The target is large ribosomal subunit protein eL31 from Halobacterium salinarum.

Target sequence: SASEFDDRFVTVPLRDVTKVPSHERAGEAMNIIRQHLAKQFAVDEDAVRLDPSINDAVWSEGNNNPPRKLRVHAGSFAEDGETVVEADYEG

Starting antibody Fv, numbered sequentially along each chain: VH: QVQLVQSGAEVKKPGASVKVSCKAFGYTFTNYAIHWVRQAPGQGLEWVGWIGSSGGITRYAQKFQGRVTMTRDTSISTAYMELSRLRSDDTAVYYCARGSEFLIRSILEYWGQGTMVTVSS VL: DIQMTQSPSSVSASVGDRVTIACQASQSIGFYLNWYQQRPGKAPQLLIYKASKLHSGVPSRFSGSGSGTDFTLTINSLQPEDFATYYCQQGGYGTATFGGGTKLEIK

Co-folded model of the target and the binder:
């Protein structure tokens, strides 16, 4: 195989969403999650695949009130010679 | 619409190998892992391992490490499980099942009909 | 490896009864617990995924609950077709570990 499947739980802090207007905070939370995971796994942001459960968790209190942090389950593996990351909401 | 069709029953002697096939229909084969699960007569379900959606990536239960090889041929939407150095306690029905799009989740939504492998001297 | 302990190993009940089957993981698996039904001579079928979500076509008399290490499957108002063996399965670490099964027999 191209590489071993490797997974871990990651807690993503989301406090920086307060740096944007309140109506943009859920979208900014999604950006922060993608960026955090990309950095954590040393991949481009385009290589991070987020399950809809993450979006559901971020938007569960509406656009203005994402959680202060989110715990996700993330795994990395090789696809066509490049490392990709999958993540979903740990719950 | 989603269907997994497995190869026919096998009778083998101890020490031989068996290769079971699982042909997929009704979905994009390369988007999902294929899991293998066996069930000895009168016993419960035992996970053997999976082969991932990207091909070449596999994960095996510790009990089978070193004896099992999972492969696939994406051109014919078919997964294979080969078990070597067979012994009588490998007698079981072997099922394939489609996993989730994400490899970090193992939800076995669709199952093949099962392949009986009998190992006897 | 994560161990899944399922109890009871068998249960006898009457049509109309409420039956509860327990499943315990050796470590936390979050919500990543699935339930399967296997009728005699048939392949298993998914009943419940992610602890509590009913798979398409599953009657509402089936329900699941729990998180972490302790999970339950409940059948409200047992029907004759529910005679089967039920398995829990963890799917939270990129592996799939099954419990030992619970055989449900109708009195």
């Amino acid at each position: 195989s191209a590489s071993e499947f490797d997974d871990r739980f990651v807690t993503v802090p989301l406090r920086d969403v307060t740096k944007v207007p309140s109506h943009e905070r859920a979208g900014e939370a999604m950006n922060i999650i993608r960026q955090h995971l990309a950095k954590q796994f040393a991949v481009d942001e385009d290589a991070v695949r987020l399950d809809p459960s993450i979006n559901d968790a971020v938007w569960s209190e509406g656009n203005n009130n994402p959680p202060r942090k989110l715990r996700v389950h993330a795994g990395s593996f090789a696809e066509d010679g490049e490392t990709v990351v999958e993540a979903d909401y740990e719950g | 619409q989603v269907q997994l069709v497995q190869s026919g029953a096998e009778v083998k002697k101890p020490g031989a190998s068996v290769k079971v096939s699982c042909k997929a229909f009704g979905y994009t084969f390369t988007n999902y892992a294929i899991h293998w699960v066996r069930q000895a007569p009168g016993q419960g379900l035992e996970w053997v391992g999976w082969i991932g959606s990207s091909g070449g990536i596999t994960r095996y239960a510790q009990k089978f490490q070193g004896r099992v090889t999972m492969t696939r041929d994406t051109s014919i939407s078919t997964a294979y499980m080969e078990l070597s150095r067979l012994r009588s306690d490998d007698t079981a029905v072997y099922y394939c099942a489609r996993g989730s799009e994400f490899l970090i989740r193992s939800i076995l939504e669709y199952w093949g009909q099962g392949t009986m492998v009998t190992v006897s001297s | 490896d994560i161990q899944m302990t399922q109890s009871p190993s068998s249960v006898s009940a009457s049509v109309g009864d409420r039956v509860t089957i327990a499943c315990q993981a050796s470590q936390s698996i979050g919500f990543y617990l699935n339930w399967y039904q296997q009728r005699p001579g048939k392949a298993p079928q998914l009943l419940i995924y992610k602890a509590s979500k009913l798979h398409s076509g599953v009657p509402s008399r089936f329900s699941g609950s729990g998180s972490g290490t302790d999970f339950t499957l409940t059948i409200n108002s047992l029907q004759p077709e529910d005679f089967a063996t039920y398995y829990c399965q963890q799917g939270g670490y990129g592996t799939a570990t099954f419990g030992g099964g619970t055989k449900l027999e109708i009195k």

All structures and binding outcomes described here are computed predictions, not measurements.

The first trial makes VH F102D in CDR-H3, where the phenylalanine lies against target R49, L50, D51 and E86. Bearing this mutation, the binder is predicted to bind less strongly than its parent, the starting design. No reliable pose emerges, but aspartate probably costs a nonpolar contact while bringing negative charge near the target's D51 and E86.

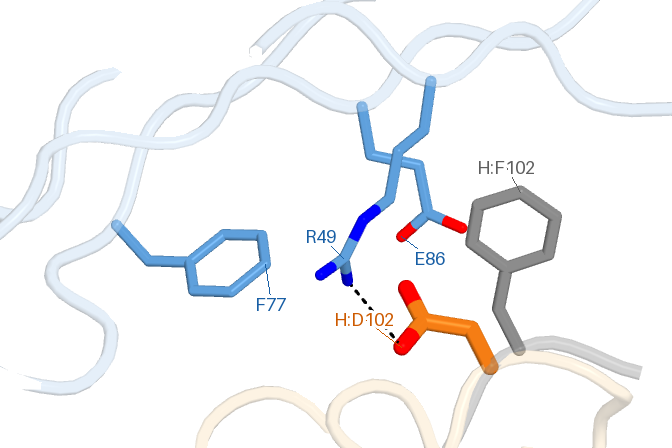
VH F102D near target R49, F77 and E86, with the parent overlaid on the variant's pose, the old side chain gray, the new one orange and target residues blue. The close-ups each come from a single predicted structure, whose polar contacts are dashed; only those that persist from model to model count as bonds in the text.

VH E101V changes the adjacent glutamate, which only grazes target E86. The model suggests that the mutation leaves affinity lower than before. The valine cannot be placed with confidence, and so faint an original contact does not explain the loss.

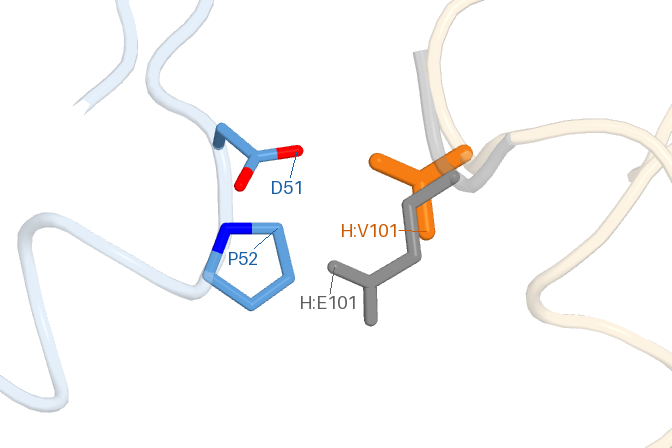
VH E101V with target D51 and P52, the parent overlaid on the variant's pose.

VH L103I alters a CDR-H3 leucine that rests on target F5 and F77 and hydrogen-bonds through its backbone to target E86. The predicted result is a loss of binding relative to the parent. The new contacts are uncertain. Since the two side chains are isomers, shape is the likely issue, with isoleucine branching closer to the backbone.

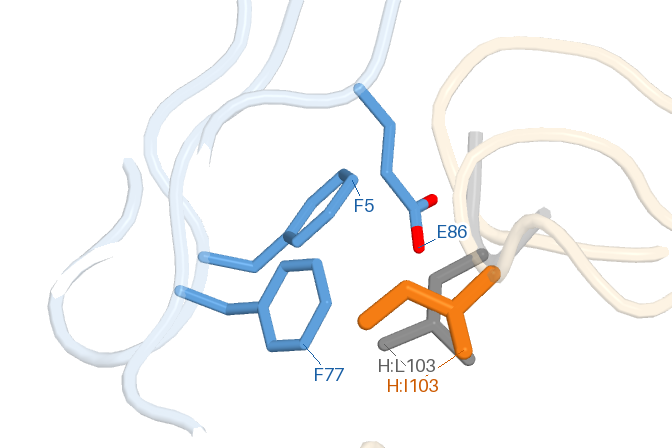
VH L103I with target F5, F77 and E86.

In CDR-L3, VL G92D replaces a glycine whose backbone hydrogen-bonds to target H73. With aspartate here, the binder is expected to hold the target less strongly. Its pose is unresolved, though a carboxylate may be unwelcome against so acidic a target surface.

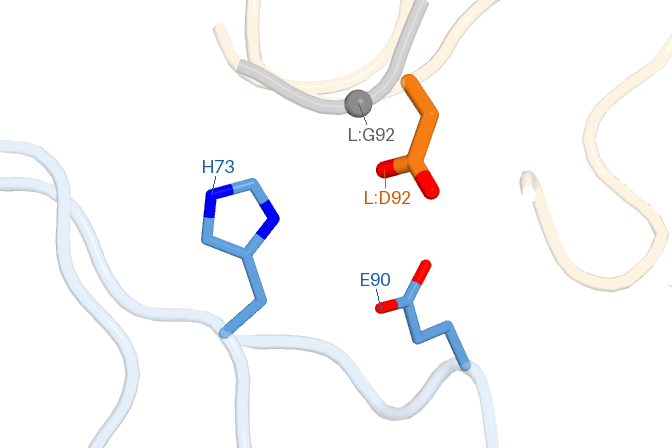
VL G92D with target H73 and E90.

VH L103S returns to the leucine lying on target F5 and F77. The model puts affinity lower than before and offers no dependable pose. A small, polar serine presumably cannot cover two aromatic rings as leucine does. Together with the isoleucine result, this suggests that both nonpolar bulk and its shape matter.

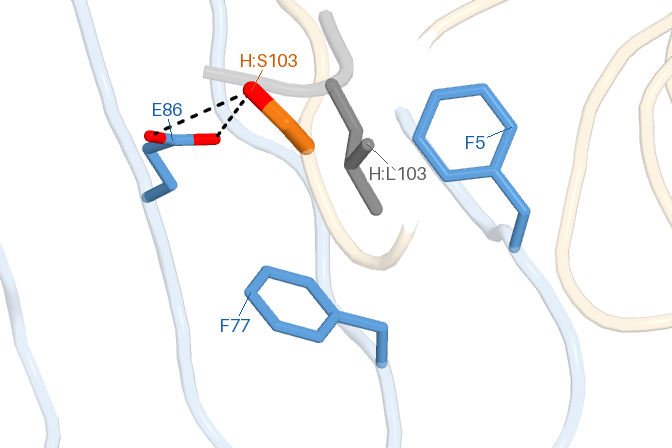
VH L103S with target F5, F77 and E86.

VH E101I puts isoleucine in place of the glutamate at the edge of target E86. In predicted binding, the variant loses ground to the parent. Its geometry is uncertain, but the agreement with valine hints that the glutamate's charge or polarity is useful.

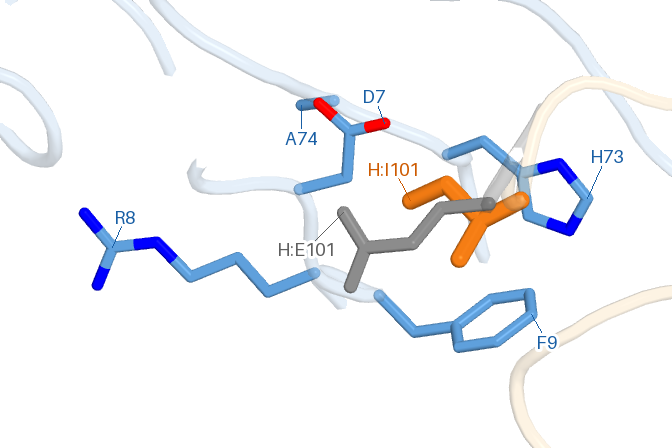
VH E101I with target D7, R8, F9, H73 and A74, the parent overlaid on the variant's pose.

VH F102L revisits the phenylalanine that meets target R49, L50, D51 and E86. Bearing leucine, the binder is predicted to bind with about unchanged strength, and the parent is kept. No trustworthy pose is available, yet the contrast with aspartate suggests that hydrophobic bulk matters more here than aromaticity.

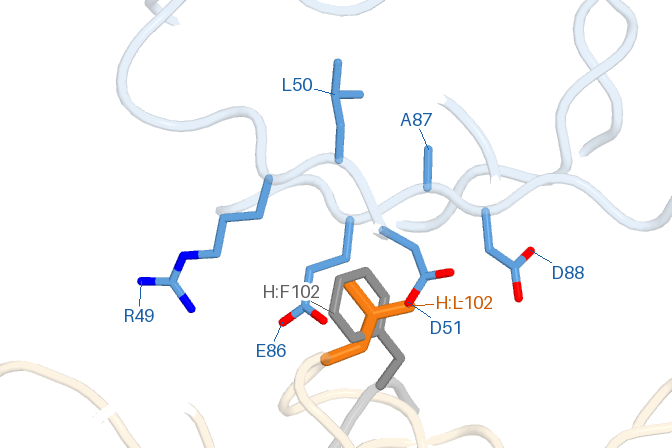
VH F102L with target R49, L50, D51, E86, A87 and D88.

VH E101G removes the side chain that brushes target E86. The model suggests that this lowers affinity, and it leaves the new contacts undetermined. Glycine may loosen the loop, but the simplest inference is that all three replacements suffer from losing the carboxylate.

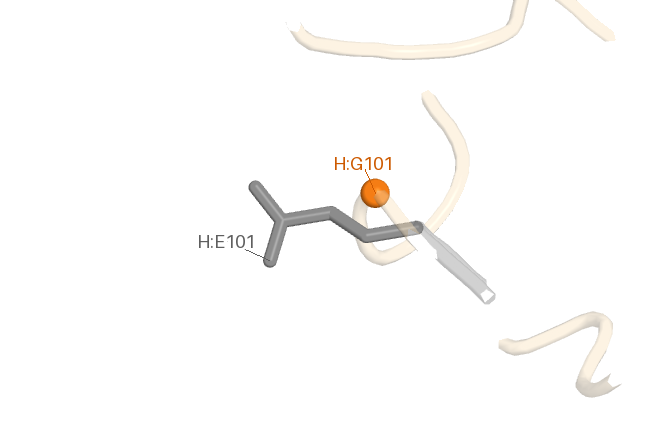
VH E101G, with no target residue close enough to be drawn.

VL Y93W enlarges a CDR-L3 aromatic residue that sits against target F9. The computed result is a loss of binding relative to the parent. Without a settled pose the cause is open: the indole may fit poorly, or the tyrosine hydroxyl may be missed.

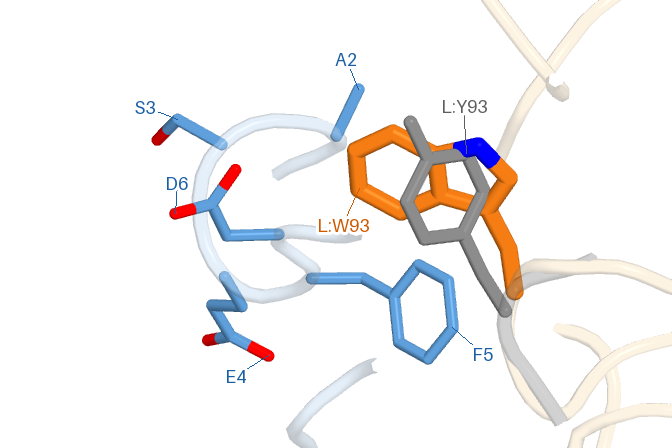
VL Y93W with target A2, S3, E4, F5 and D6, the parent overlaid on the variant's pose.

In CDR-H2, VH I57M replaces an isoleucine in contact with target F77. Carrying methionine, the binder is predicted to bind less strongly. Its placement is unclear, but a flexible, unbranched chain may support the target's ring less well than compact isoleucine.

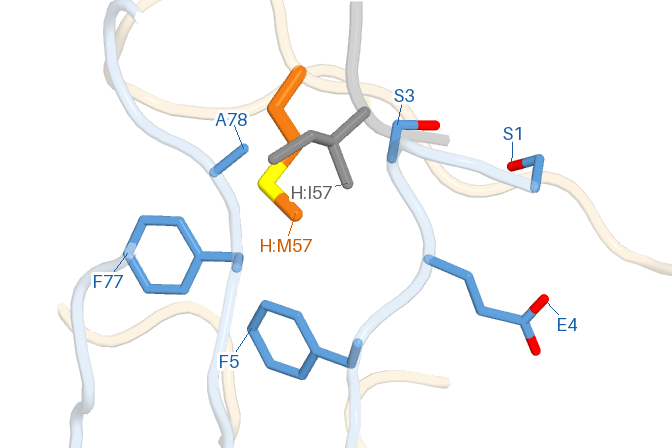
VH I57M with target S1, S3, E4, F5, F77 and A78.

VH I104L changes a CDR-H3 residue nestled among target F5, H73, E86, A87 and D88. The model leaves affinity about where it was, so the parent stays. Leucine touches target F5, D7, H73, A74 and E86, with a backbone hydrogen bond to E86. VH I57 also reaches target E4 and F5, and VH R59 hydrogen-bonds to the backbone of that F5. The contacts gained and lost appear to balance.

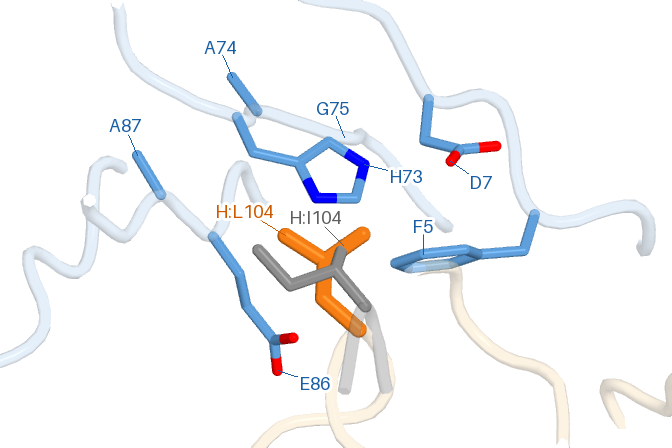
VH I104L with target F5, D7, H73, A74, G75, E86 and A87.

VH S53R replaces a CDR-H2 serine that has no lasting contact with the target. The result is a large predicted gain in binding, and this variant becomes the parent. Arginine forms salt bridges with target E79 and E86, which probably outweigh its closeness to the like-charged target R49. Elsewhere, VH R59, VH I104 and VL Y32 gain contacts with target F5, G75 and H73, respectively, while VL Y32 loses its hydrogen bond to the backbone of target Y89.

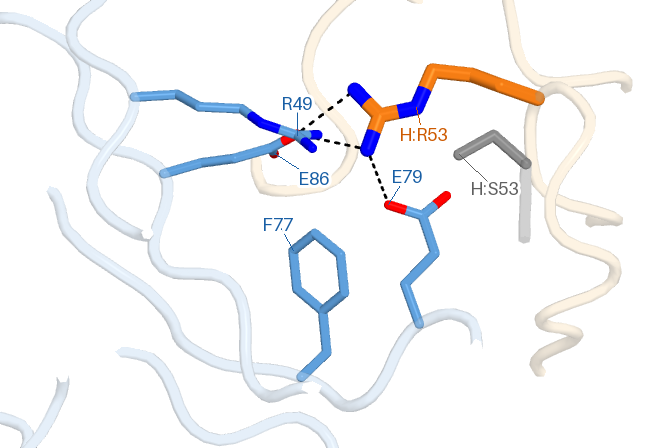
VH S53R with target R49, F77, E79 and E86.

VL S28Y alters a CDR-L1 serine that likewise makes no consistent contact. Bearing this mutation, the binder is predicted to bind more strongly, and it is carried forward as the parent. The tyrosine lies against target F9 and hydrogen-bonds to target E90. Its ring and hydroxyl seem to suit a patch with both aromatic and acidic groups, beyond the reach of serine.

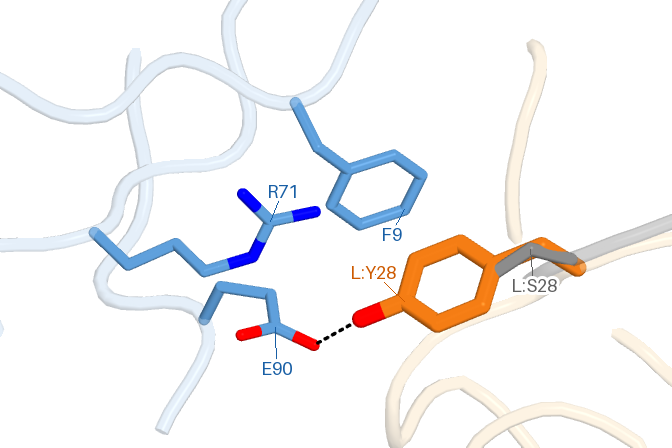
VL S28Y with target F9, R71 and E90.

In CDR-L2, VL K50H replaces a lysine that forms a salt bridge with target D88. The model suggests that affinity falls below the parent's. Histidine, shorter and mostly neutral, scarcely reaches that aspartate, so the missing ion pair is the likely cause. VL Y32 also loses a hydrogen bond to target H73. New contacts of VH I57 with target S3 and VL Y28 with target R71 apparently do not compensate.

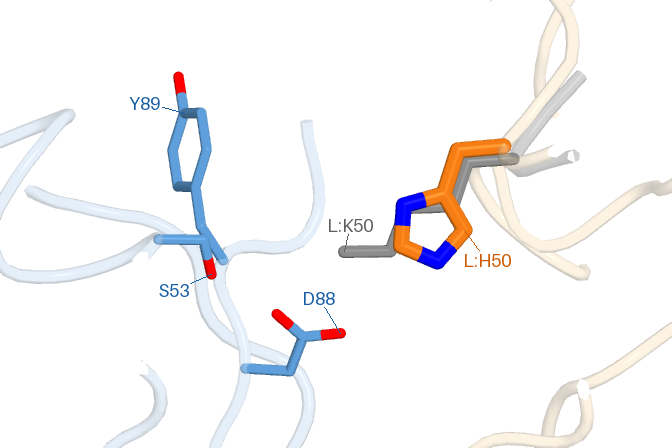
VL K50H with target S53, D88 and Y89.

VL G30T adds a side chain to a CDR-L1 glycine that lightly touches target F9 and E90. The outcome is a large predicted loss of binding relative to the parent. Threonine meets target H73 and the pose shifts. VH W50 and I57 lose contact with target F5 and F77, respectively, and VH R53 loses its salt bridge to target E79. Instead, VH R53, I57 and I104 settle against target R49, E79 and F77, in that order. The parent's arrangement may have no room for a branched side chain here.

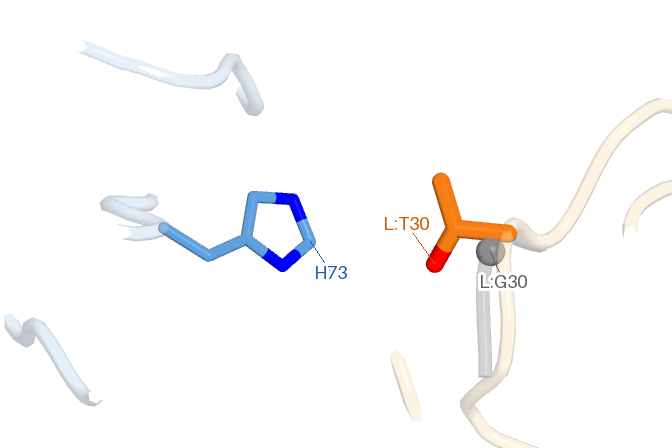
VL G30T with target H73, the parent overlaid on the variant's pose.

VL G92V changes the CDR-L3 glycine, which in the current parent only skims target D7 and H73. With valine, the binder is predicted to bind more strongly and becomes the new parent. Valine presses against target H73, although VL Y32 loses its hydrogen bond to that histidine and VL Y93 its packing against target D7. Aspartate was tried in an earlier parent, but the comparison suggests that this site prefers a small nonpolar group to a negative charge.

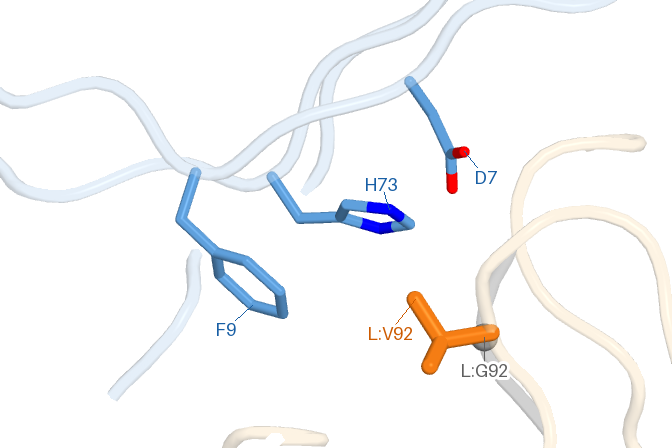
VL G92V with target D7, F9 and H73.

VH R53N replaces the arginine that pairs with target E79 and E86 near target R49. The model suggests that this leaves affinity lower than before. Asparagine makes only glancing contact with target E79, and VH R59 leaves target F5. VH S54 gains packing and a hydrogen bond with target E79, and VH F102 reaches target A87, but these seem a poor exchange for the salt bridges.

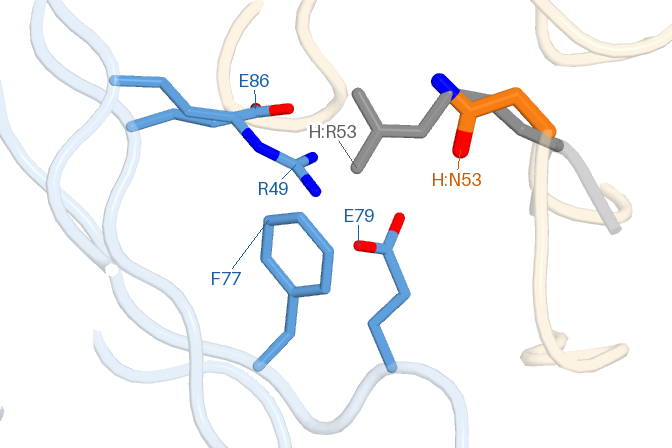
VH R53N with target R49, F77, E79 and E86.

The best design of the series combines VH S53R with VL S28Y/G92V. It is predicted to bind far better than the starting design, with a confidently modelled interface.

Final sequence: VH: QVQLVQSGAEVKKPGASVKVSCKAFGYTFTNYAIHWVRQAPGQGLEWVGWIGRSGGITRYAQKFQGRVTMTRDTSISTAYMELSRLRSDDTAVYYCARGSEFLIRSILEYWGQGTMVTVSS VL: DIQMTQSPSSVSASVGDRVTIACQASQYIGFYLNWYQQRPGKAPQLLIYKASKLHSGVPSRFSGSGSGTDFTLTINSLQPEDFATYYCQQGVYGTATFGGGTKLEIK

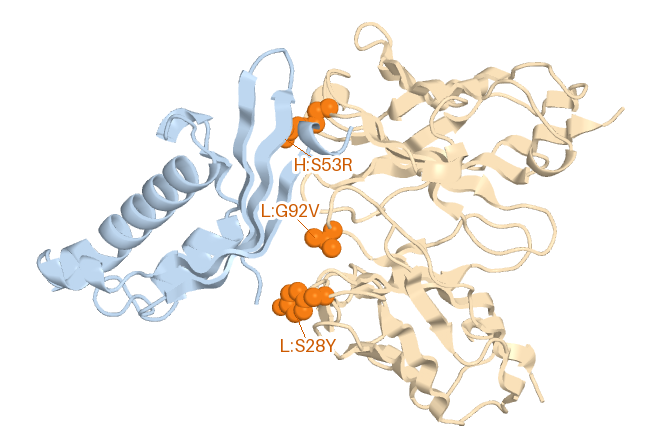
The final complex, with the target pale blue, the binder pale orange and side chains that differ from the start as orange spheres.

The predictions favor a binder that meets this target's acidic strand residues with long, positive side chains: VH R53 for target E79 and E86, and VH R105 and VL K50 for target D88. They also favor glutamate at VH 101, which pairs with target R49 in the final model.

Around these charges, they favor well-fitted nonpolar contacts. In CDR-H3, that means phenylalanine or leucine at VH 102, leucine at VH 103 against target F77, and isoleucine or leucine at VH 104 beside target H73, with the loop's backbone hydrogen-bonded to target E86. VH W50 and I57 cover target F5 and F77, tyrosines at VL 28 and 93 meet target F9, and valine at VL 92 rests on target H73.

The predictions disfavor acids at VH 102 or VL 92, shorter neutral replacements for the salt-bridging residues, serine at VH 103 and threonine in place of VL G30. Even conservative exchanges call for care, since VH L103I, VH I57M and VL Y93W each lower predicted binding.